The target is a bacterial proteic killer suppression protein, possibly a single domain of it. The site is a helical surface flanked by loops, including the N terminus, where exposed hydrophobic side chains lie beside acidic ones. The binder is a nanobody of 116 residues, numbered sequentially along the chain rather than by an antibody scheme. All structures and binding outcomes here come from computation, not measurement.

Target sequence: MIKSFADKQTQELYSKGKSKKFPADVAPRAARKLEYVDLAVQLEDLKVPPGNRLHPLSGNRQGQHAISINDQWRICFRFEDGDAYEVEVCDYH

Starting nanobody: EVQLVESGGGQVETGGSLRLSCQASGSGFDRYRFAWFRQRPGKEREFVATIIVVLDVITYGSSVKGRFTISRDNAKSTVYLQMNSLKPEDTAVYYCYAHRFLKESWGQGTQVTVSS

Here is the predicted structure of the unmutated complex.
Amino acid sequence: MIKSFADKQTQELYSKGKSKKFPADVAPRAARKLEYVDLAVQLEDLKVPPGNRLHPLSGNRQGQHAISINDQWRICFRFEDGDAYEVEVCDYH
Amino acid sequence: EVQLVESGGGQVETGGSLRLSCQASGSGFDRYRFAWFRQRPGKEREFVATIIVVLDVITYGSSVKGRFTISRDNAKSTVYLQMNSLKPEDTAVYYCYAHRFLKESWGQGTQVTVSS
């Protein structure tokens, strides 16, 4: 279950299913991927579908994981004891 | 906002089988994670099985793996728990659970009693 968001734009996107902060082609896909993060009970659940490309992050984001939205956008989060924290829709830039 | 109604509980002998049903009322059945939990006499509620419907991801508790099968019928908005090779320690109240959109819902439970 998602327990916290890193920013209000991600929270608004999930709550309302849309946000003008994100590109129109990204927002629906991001909202769907946020549902996957909310539904997961273990990190391995997010290996499906394979397009998620679940992977750990390093450097400034050590201790976080990501799933892909597309080549330019991802969802970053911490996953602890079946819950997701600091959930963020972010670009690779 | 989803209502859950369990059925199919009852008495069965050791080694027998039972199938529990959980009918979900409301829209968006495919957008839920459903689970079965149970509460054995004098114990805390424990995880039995879960299904993330949209991902088709299934997980079992270690004590039931290989004996119990969770499944669903999207057209009937129903989740099932097929319980095979039942043991006296499977005696419990079984609860249906649903999660979506930061919210949780519980059914009222159905009693399963496994006699020796």
């Amino acid at each position: 279950m998602i327990k916290s968001f890193a920013d209000k734009q991600t929270q608004e996107l999930y709550s309302k299913g849309k946000s003008k902060k994100f590109p129109a082609d990204v927002a629906p896909r991001a909202a769907r991927k946020l549902e996957y993060v909310d539904l997961a009970v273990q990190l391995e659940d997010l290996k499906v579908p394979p397009g998620n490309r679940l992977h750990p992050l390093s450097g400034n984001r050590q201790g976080q994981h990501a799933i892909s939205i597309n080549d330019q956008w991802r969802i970053c989060f911490r996953f602890e004891d079946g819950d997701a924290y600091e959930v963020e829709v972010c670009d690779y830039h | 906002e989803v209502q859950l109604v369990e059925s199919g509980g009852g008495q069965v002998e050791t080694g027998g089988s039972l199938r529990l049903s959980c009918q979900a009322s409301g829209s968006g059945f495919d957008r839920y994670r459903f689970a079965w939990f149970r509460q054995r006499p004098g114990k805390e509620r424990e995880f039995v099985a879960t299904i993330i419907v949209v991902l088709d991801v299934i997980t079992y508790g270690s004590s039931v793996k290989g004996r119990f099968t969770i499944s669903r019928d999207n057209a009937k908005s129903t989740v099932y728990l097929q319980m095979n090779s039942l043991k006296p320690e499977d005696t419990a109240v079984y609860y249906c659970y649903a999660h979506r959109f930061l919210k949780e819902s519980w059914g009222q439970g159905t009693q399963v009693t496994v006699s020796s």

In the starting design, which is the first lead, CDR1 reaches target Glu35, Leu39 and Val41. CDR2 rests against target Tyr36, Leu39 and Asp45, while CDR3 hydrogen-bonds to target Asp38 and extends to Met1, Ile2 and Tyr14. Every mutation is in the nanobody, and each mutant is made from the current lead and compared with it.

The CDR3 mutation p.Arg100Lys leaves the ranking essentially unchanged. Arginine and lysine both only graze target Asp38, and both are long and positive, which probably makes them interchangeable here. The current lead keeps Arg100.

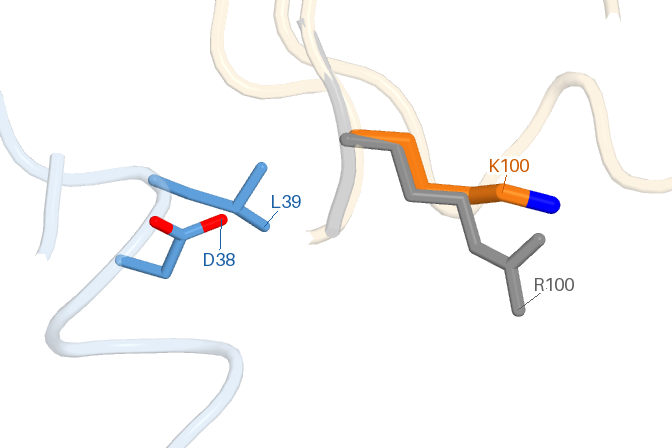
The p.Arg100Lys site near target Asp38 and Leu39, with the old side chain in gray, the new in orange and target residues in blue. The close-ups each come from a single predicted structure, whose polar contacts are dashed; a bond that most other predictions lack is treated as absent in the text.

Together, p.Ile52Pro and p.Leu55Ile in CDR2 are predicted to impair binding severely. Ile52 had rested against target Leu39 and Asp45, and Leu55 against Tyr36, but the mutant cannot be placed reliably on the target. Proline may distort the start of the loop, although the two effects cannot be separated. Neither mutation is kept.

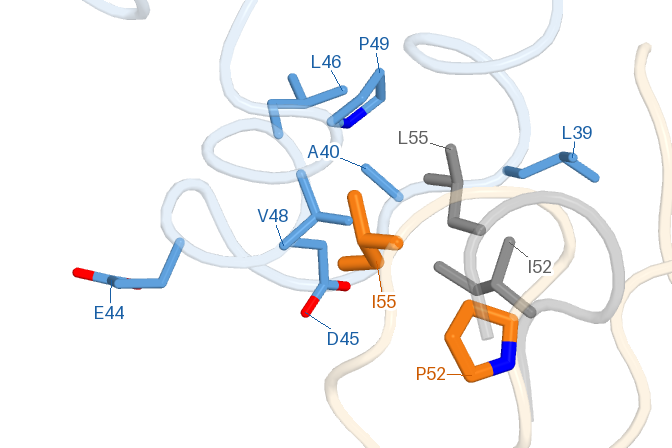
The p.Ile52Pro and p.Leu55Ile mutant laid onto the earlier pose, near target Leu39, Asp45 and Val48.

The CDR2 mutation p.Leu55Thr is predicted to stabilize the complex. Leucine touched target Tyr36, whereas threonine touches both Tyr36 and Val48. Its short, branched side chain may fit more closely between them. This mutant becomes the current lead.

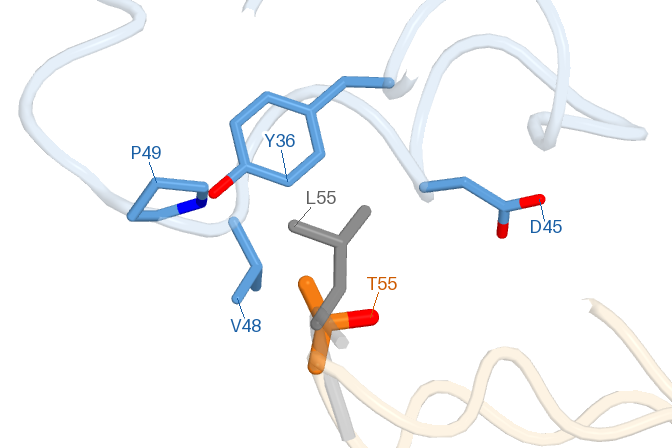
The p.Leu55Thr site with target Tyr36 and Val48.

With p.Phe101His in CDR3, the design ranks higher. Like phenylalanine, histidine lies against target Tyr14 and hydrogen-bonds through its backbone to Asp38, but it adds a hydrogen bond to the Tyr14 backbone. The likely advantage is a ring that stays flat and aromatic while offering polar nitrogens. His101 is carried forward.

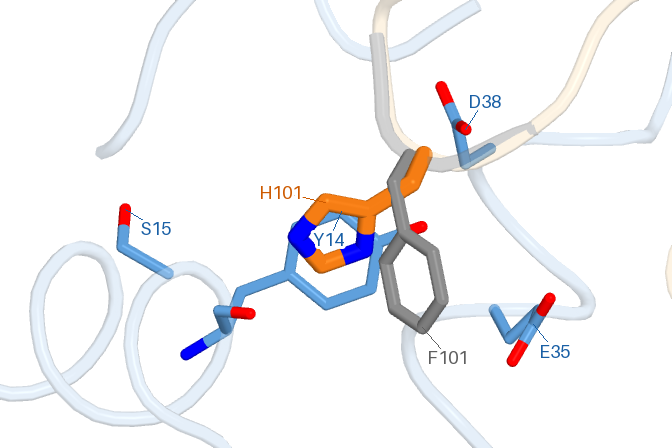
The p.Phe101His site with target Tyr14 and Asp38.

Next door, p.Leu102Phe makes little difference to predicted binding. Leucine contacts target Ile2 and Tyr14 and makes a backbone hydrogen bond to Asp38. Phenylalanine keeps Tyr14 and reaches Phe5 and Ser15, but gives up the other two interactions. Binder His99 also loses its contact with target Leu39 and its bond to the Asp38 backbone. Gains and losses appear to cancel, and Leu102 stays.

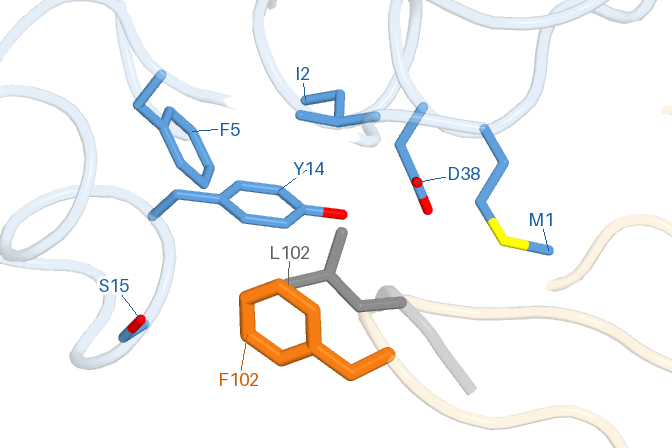
The p.Leu102Phe site with target Ile2, Phe5, Tyr14 and Ser15.

Combining p.Arg31Val in CDR1 with p.His99Phe in CDR3 is predicted to destabilize the complex greatly. No dependable pose emerges. Arg31 had formed a salt bridge with target Glu35, albeit near the like charge of target Arg32. His99 had touched target Met1, Asp38 and Leu39 and hydrogen-bonded to both the side chain and backbone of Asp38. Neither new side chain can supply such polar interactions, but the loss cannot be assigned to one alone. The current lead stands.

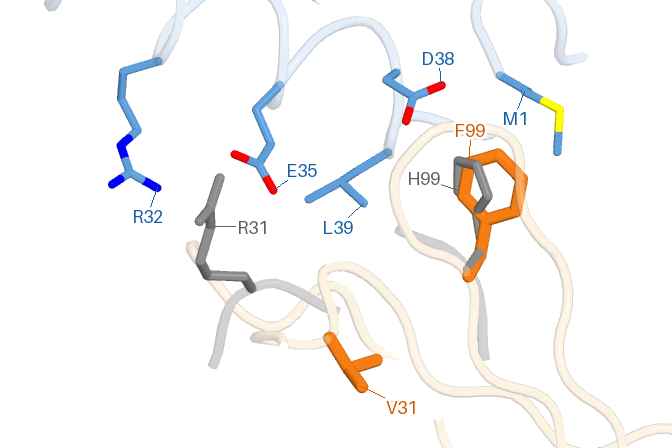
The p.Arg31Val and p.His99Phe mutant laid onto the earlier pose, near target Arg32, Glu35 and Asp38.

The CDR1 mutant p.Tyr32Leu ranks far lower. Both side chains merely brush target Leu39, and binder Arg31 is no longer close to the repelling target Arg32, so the contacts do not explain the drop. Tyrosine may instead support the nanobody's own loops, and it is retained.

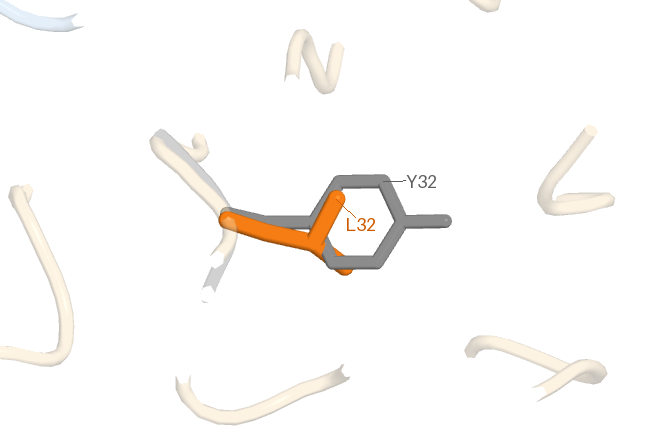
The p.Tyr32Leu site, with no target residue close enough to be drawn.

In CDR3, the pair p.Arg100His and p.Leu102Ile is predicted to impair binding sharply. The mutant's position on the target is uncertain. Arg100 had lightly touched target Glu35, Asp38 and Leu39, while Leu102 met Ile2 and Tyr14 and bonded to Asp38. Losing a positive charge near two acids could be costly, as could branching close to a hydrogen-bonded backbone. Both mutations are dropped.

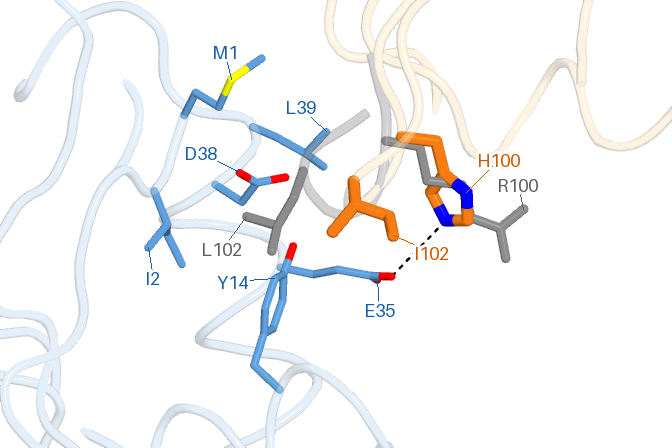
The p.Arg100His and p.Leu102Ile sites with target Ile2, Tyr14, Glu35 and Asp38.

The CDR1 mutation p.Arg33Phe ranks much lower, and the mutant finds no convincing placement. Arginine had lain across target Leu39 and Val41 while hydrogen-bonding to the Leu39 backbone. A rigid phenyl ring has no hydrogen-bond donor and probably cannot follow the same path. Arg33 remains.

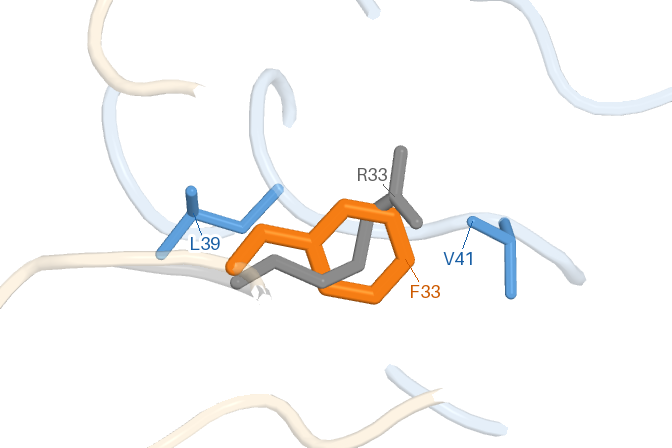
The p.Arg33Phe mutant laid onto the earlier pose, beside target Leu39 and Val41.

Pairing p.Tyr32Lys in CDR1 with p.Val54Leu in CDR2 is predicted to destabilize the complex. Residue 32 still skims target Leu39, and residue 54 still meets Tyr36, so the contacts offer no explanation. The result is consistent with a structural role for binder Tyr32, though Leu54 may contribute. The current lead is unchanged.

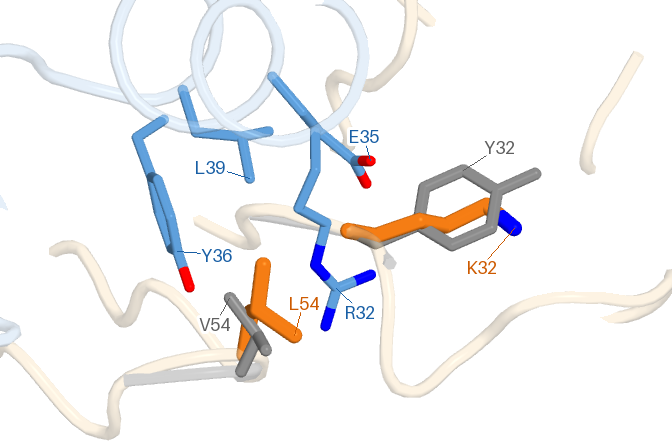
The p.Tyr32Lys and p.Val54Leu sites near target Tyr36 and Leu39.

Two CDR2 mutations, p.Val54Pro and p.Asp56Gly, are together predicted to improve binding. Valine touched target Tyr36, whereas proline sits against Leu39. Neither aspartate nor glycine at 56 makes a lasting target contact. Rigid proline and flexible glycine may shape a better turn, and removing a negative charge may suit this acidic site. The credit belongs to the pair, and both enter the current lead.

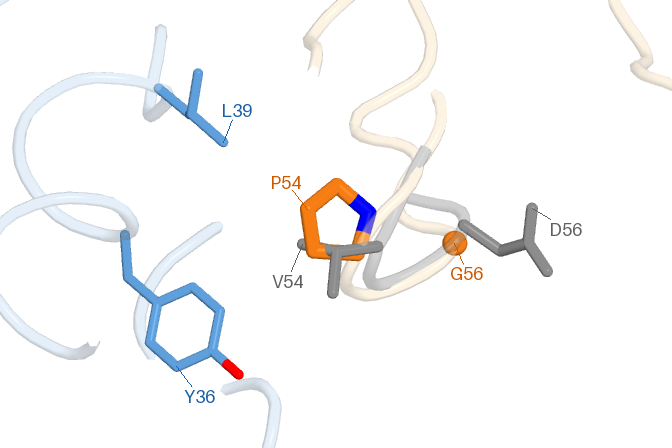
The p.Val54Pro and p.Asp56Gly sites with target Tyr36 and Leu39.

The reversion p.Thr55Leu ranks about level with the current lead. Leucine keeps the contact with target Tyr36 but loses Val48, and binder Thr59 loses a hydrogen bond to target Gln42. Threonine's earlier advantage may therefore depend on the surrounding sequence, which has since changed. Thr55 stays.

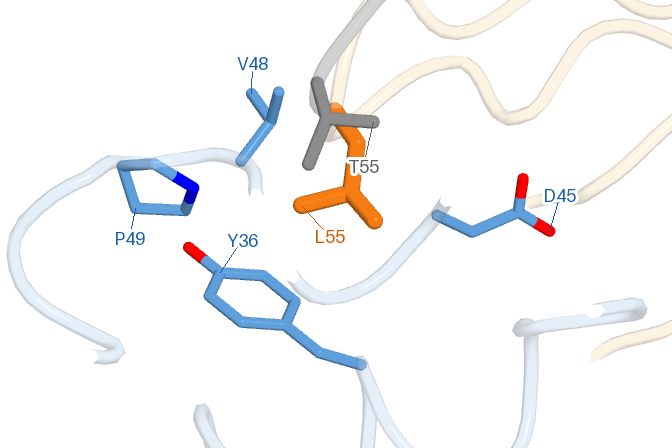
The p.Thr55Leu site with target Tyr36 and Val48.

At the same position, p.Thr55Tyr is predicted to impair binding greatly. Tyrosine keeps target Tyr36, trades Val48 for Leu39 and hydrogen-bonds to Glu35. Binder Phe47 and Thr50 newly touch target Val41, but Pro54 leaves Leu39, and the hydrogen bond from Thr59 to target Gln42 gives way to simple contact. The bulky ring seems to shift the whole fit, so its new contacts come at a price. It is not adopted.

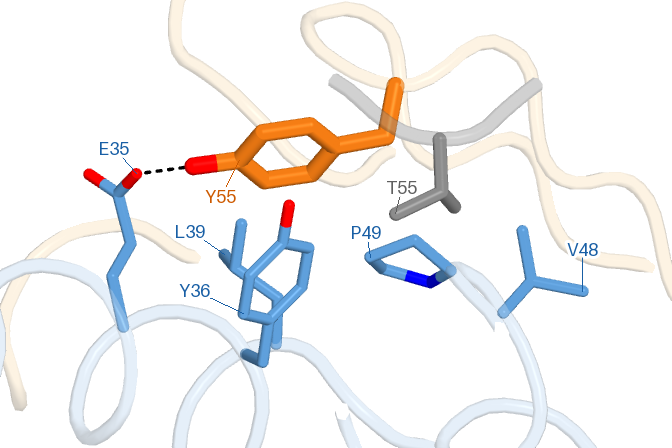
The p.Thr55Tyr site with target Glu35, Tyr36, Leu39 and Val48.

With p.Tyr32Ile in CDR1 and p.Ile52Val in CDR2, the design ranks far lower. Residue 32 remains marginal to target Leu39, while the shorter Val52 keeps Leu39 but loses Asp45. Binder Thr50 gains target Val41, yet Pro54 loses Leu39, and the hydrogen bonds from Arg33 to Leu39 and from His101 to Asp38 disappear. Losses in all three loops suggest a general loosening, to which either mutation could contribute. Neither is kept.

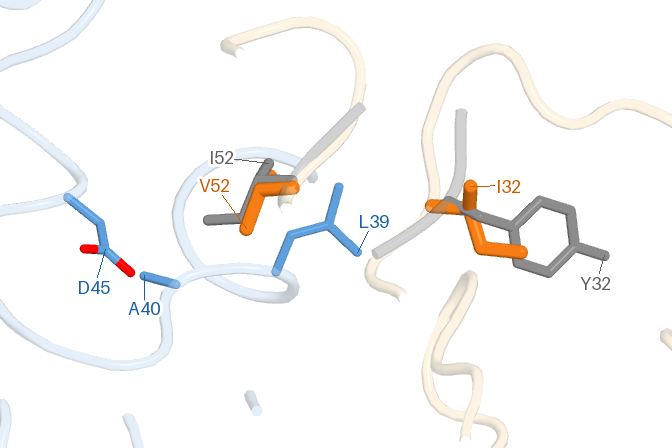
The p.Tyr32Ile and p.Ile52Val sites near target Leu39 and Asp45.

In CDR3, the reversion p.His101Phe is predicted to destabilize the complex. The ring contact with target Tyr14 and the backbone bond to Asp38 survive, but the hydrogen bond to the Tyr14 backbone does not. This mirrors the forward mutation and supports that bond as the source of histidine's advantage. His101 remains.

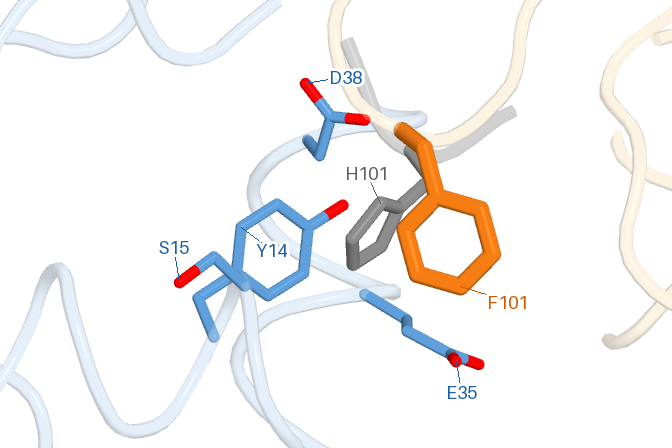
The p.His101Phe site with target Tyr14 and Asp38.

The CDR1 mutation p.Arg31Met has no appreciable effect on predicted binding. The salt bridge to target Glu35 is lost and methionine only grazes Leu39, but binder His101 gains a hydrogen bond to Glu35, which may compensate. The salt bridge thus appears dispensable, hinting that His99 was the greater loss when positions 31 and 99 changed together. The current lead keeps Arg31.

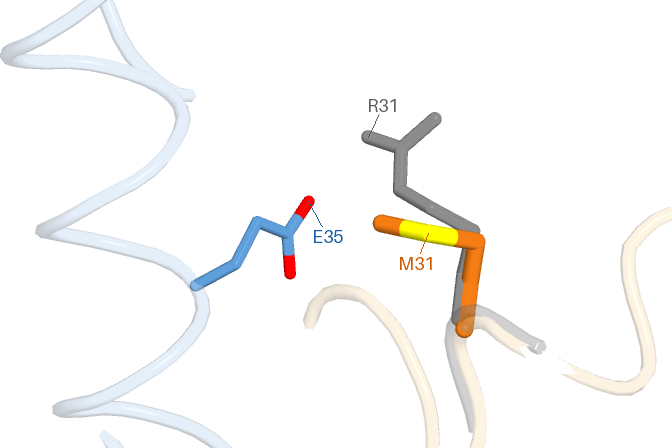
The p.Arg31Met site with target Glu35.

The best design overall carries p.Val54Pro, p.Leu55Thr, p.Asp56Gly and p.Phe101His. It ranks far higher than the starting nanobody, and its interface is predicted with confidence.

Final nanobody: EVQLVESGGGQVETGGSLRLSCQASGSGFDRYRFAWFRQRPGKEREFVATIIVPTGVITYGSSVKGRFTISRDNAKSTVYLQMNSLKPEDTAVYYCYAHRHLKESWGQGTQVTVSS

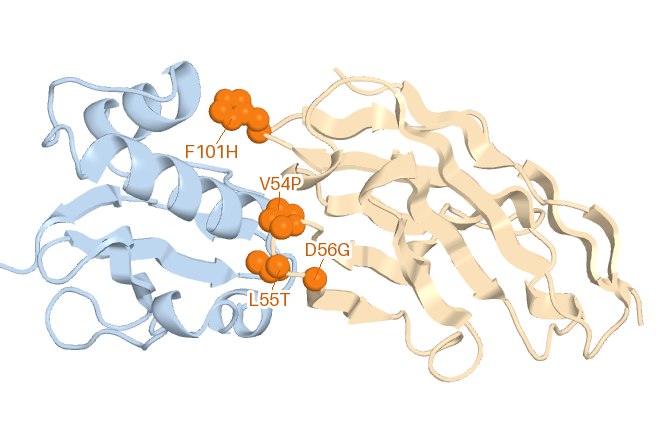
The final complex, with the target in pale blue, the binder in pale orange and the side chains that differ from the start as orange spheres.

For this target, the predictions favor a binder that surrounds Leu39 with nonpolar surface and supplies hydrogen bonds to Asp38 and the exposed backbone nearby. Binder Arg33 does both at Leu39, with Ile52 and Pro54 adding hydrophobic cover. In CDR3, His99 and the backbones of residues 101 and 102 hold target Asp38. Position 101 does best with a polar ring that can bond to the Tyr14 backbone, and position 102 accepts leucine or phenylalanine. Binder Arg31 and Arg100 pair with target Glu35 in the final model, although methionine is tolerated at 31 and, in the starting design, lysine at 100.

In CDR2, the predictions favor Pro54 together with Gly56, and threonine or leucine at 55 against target Tyr36, while Val57 meets target Asp45 and Val48 and Thr59 bonds to Gln42. They argue against a bulky ring at 55, phenylalanine at 33, and replacing binder Tyr32 despite its slight contact. Changes to Ile52 and His99 also rank poorly, though each was tried only alongside another mutation.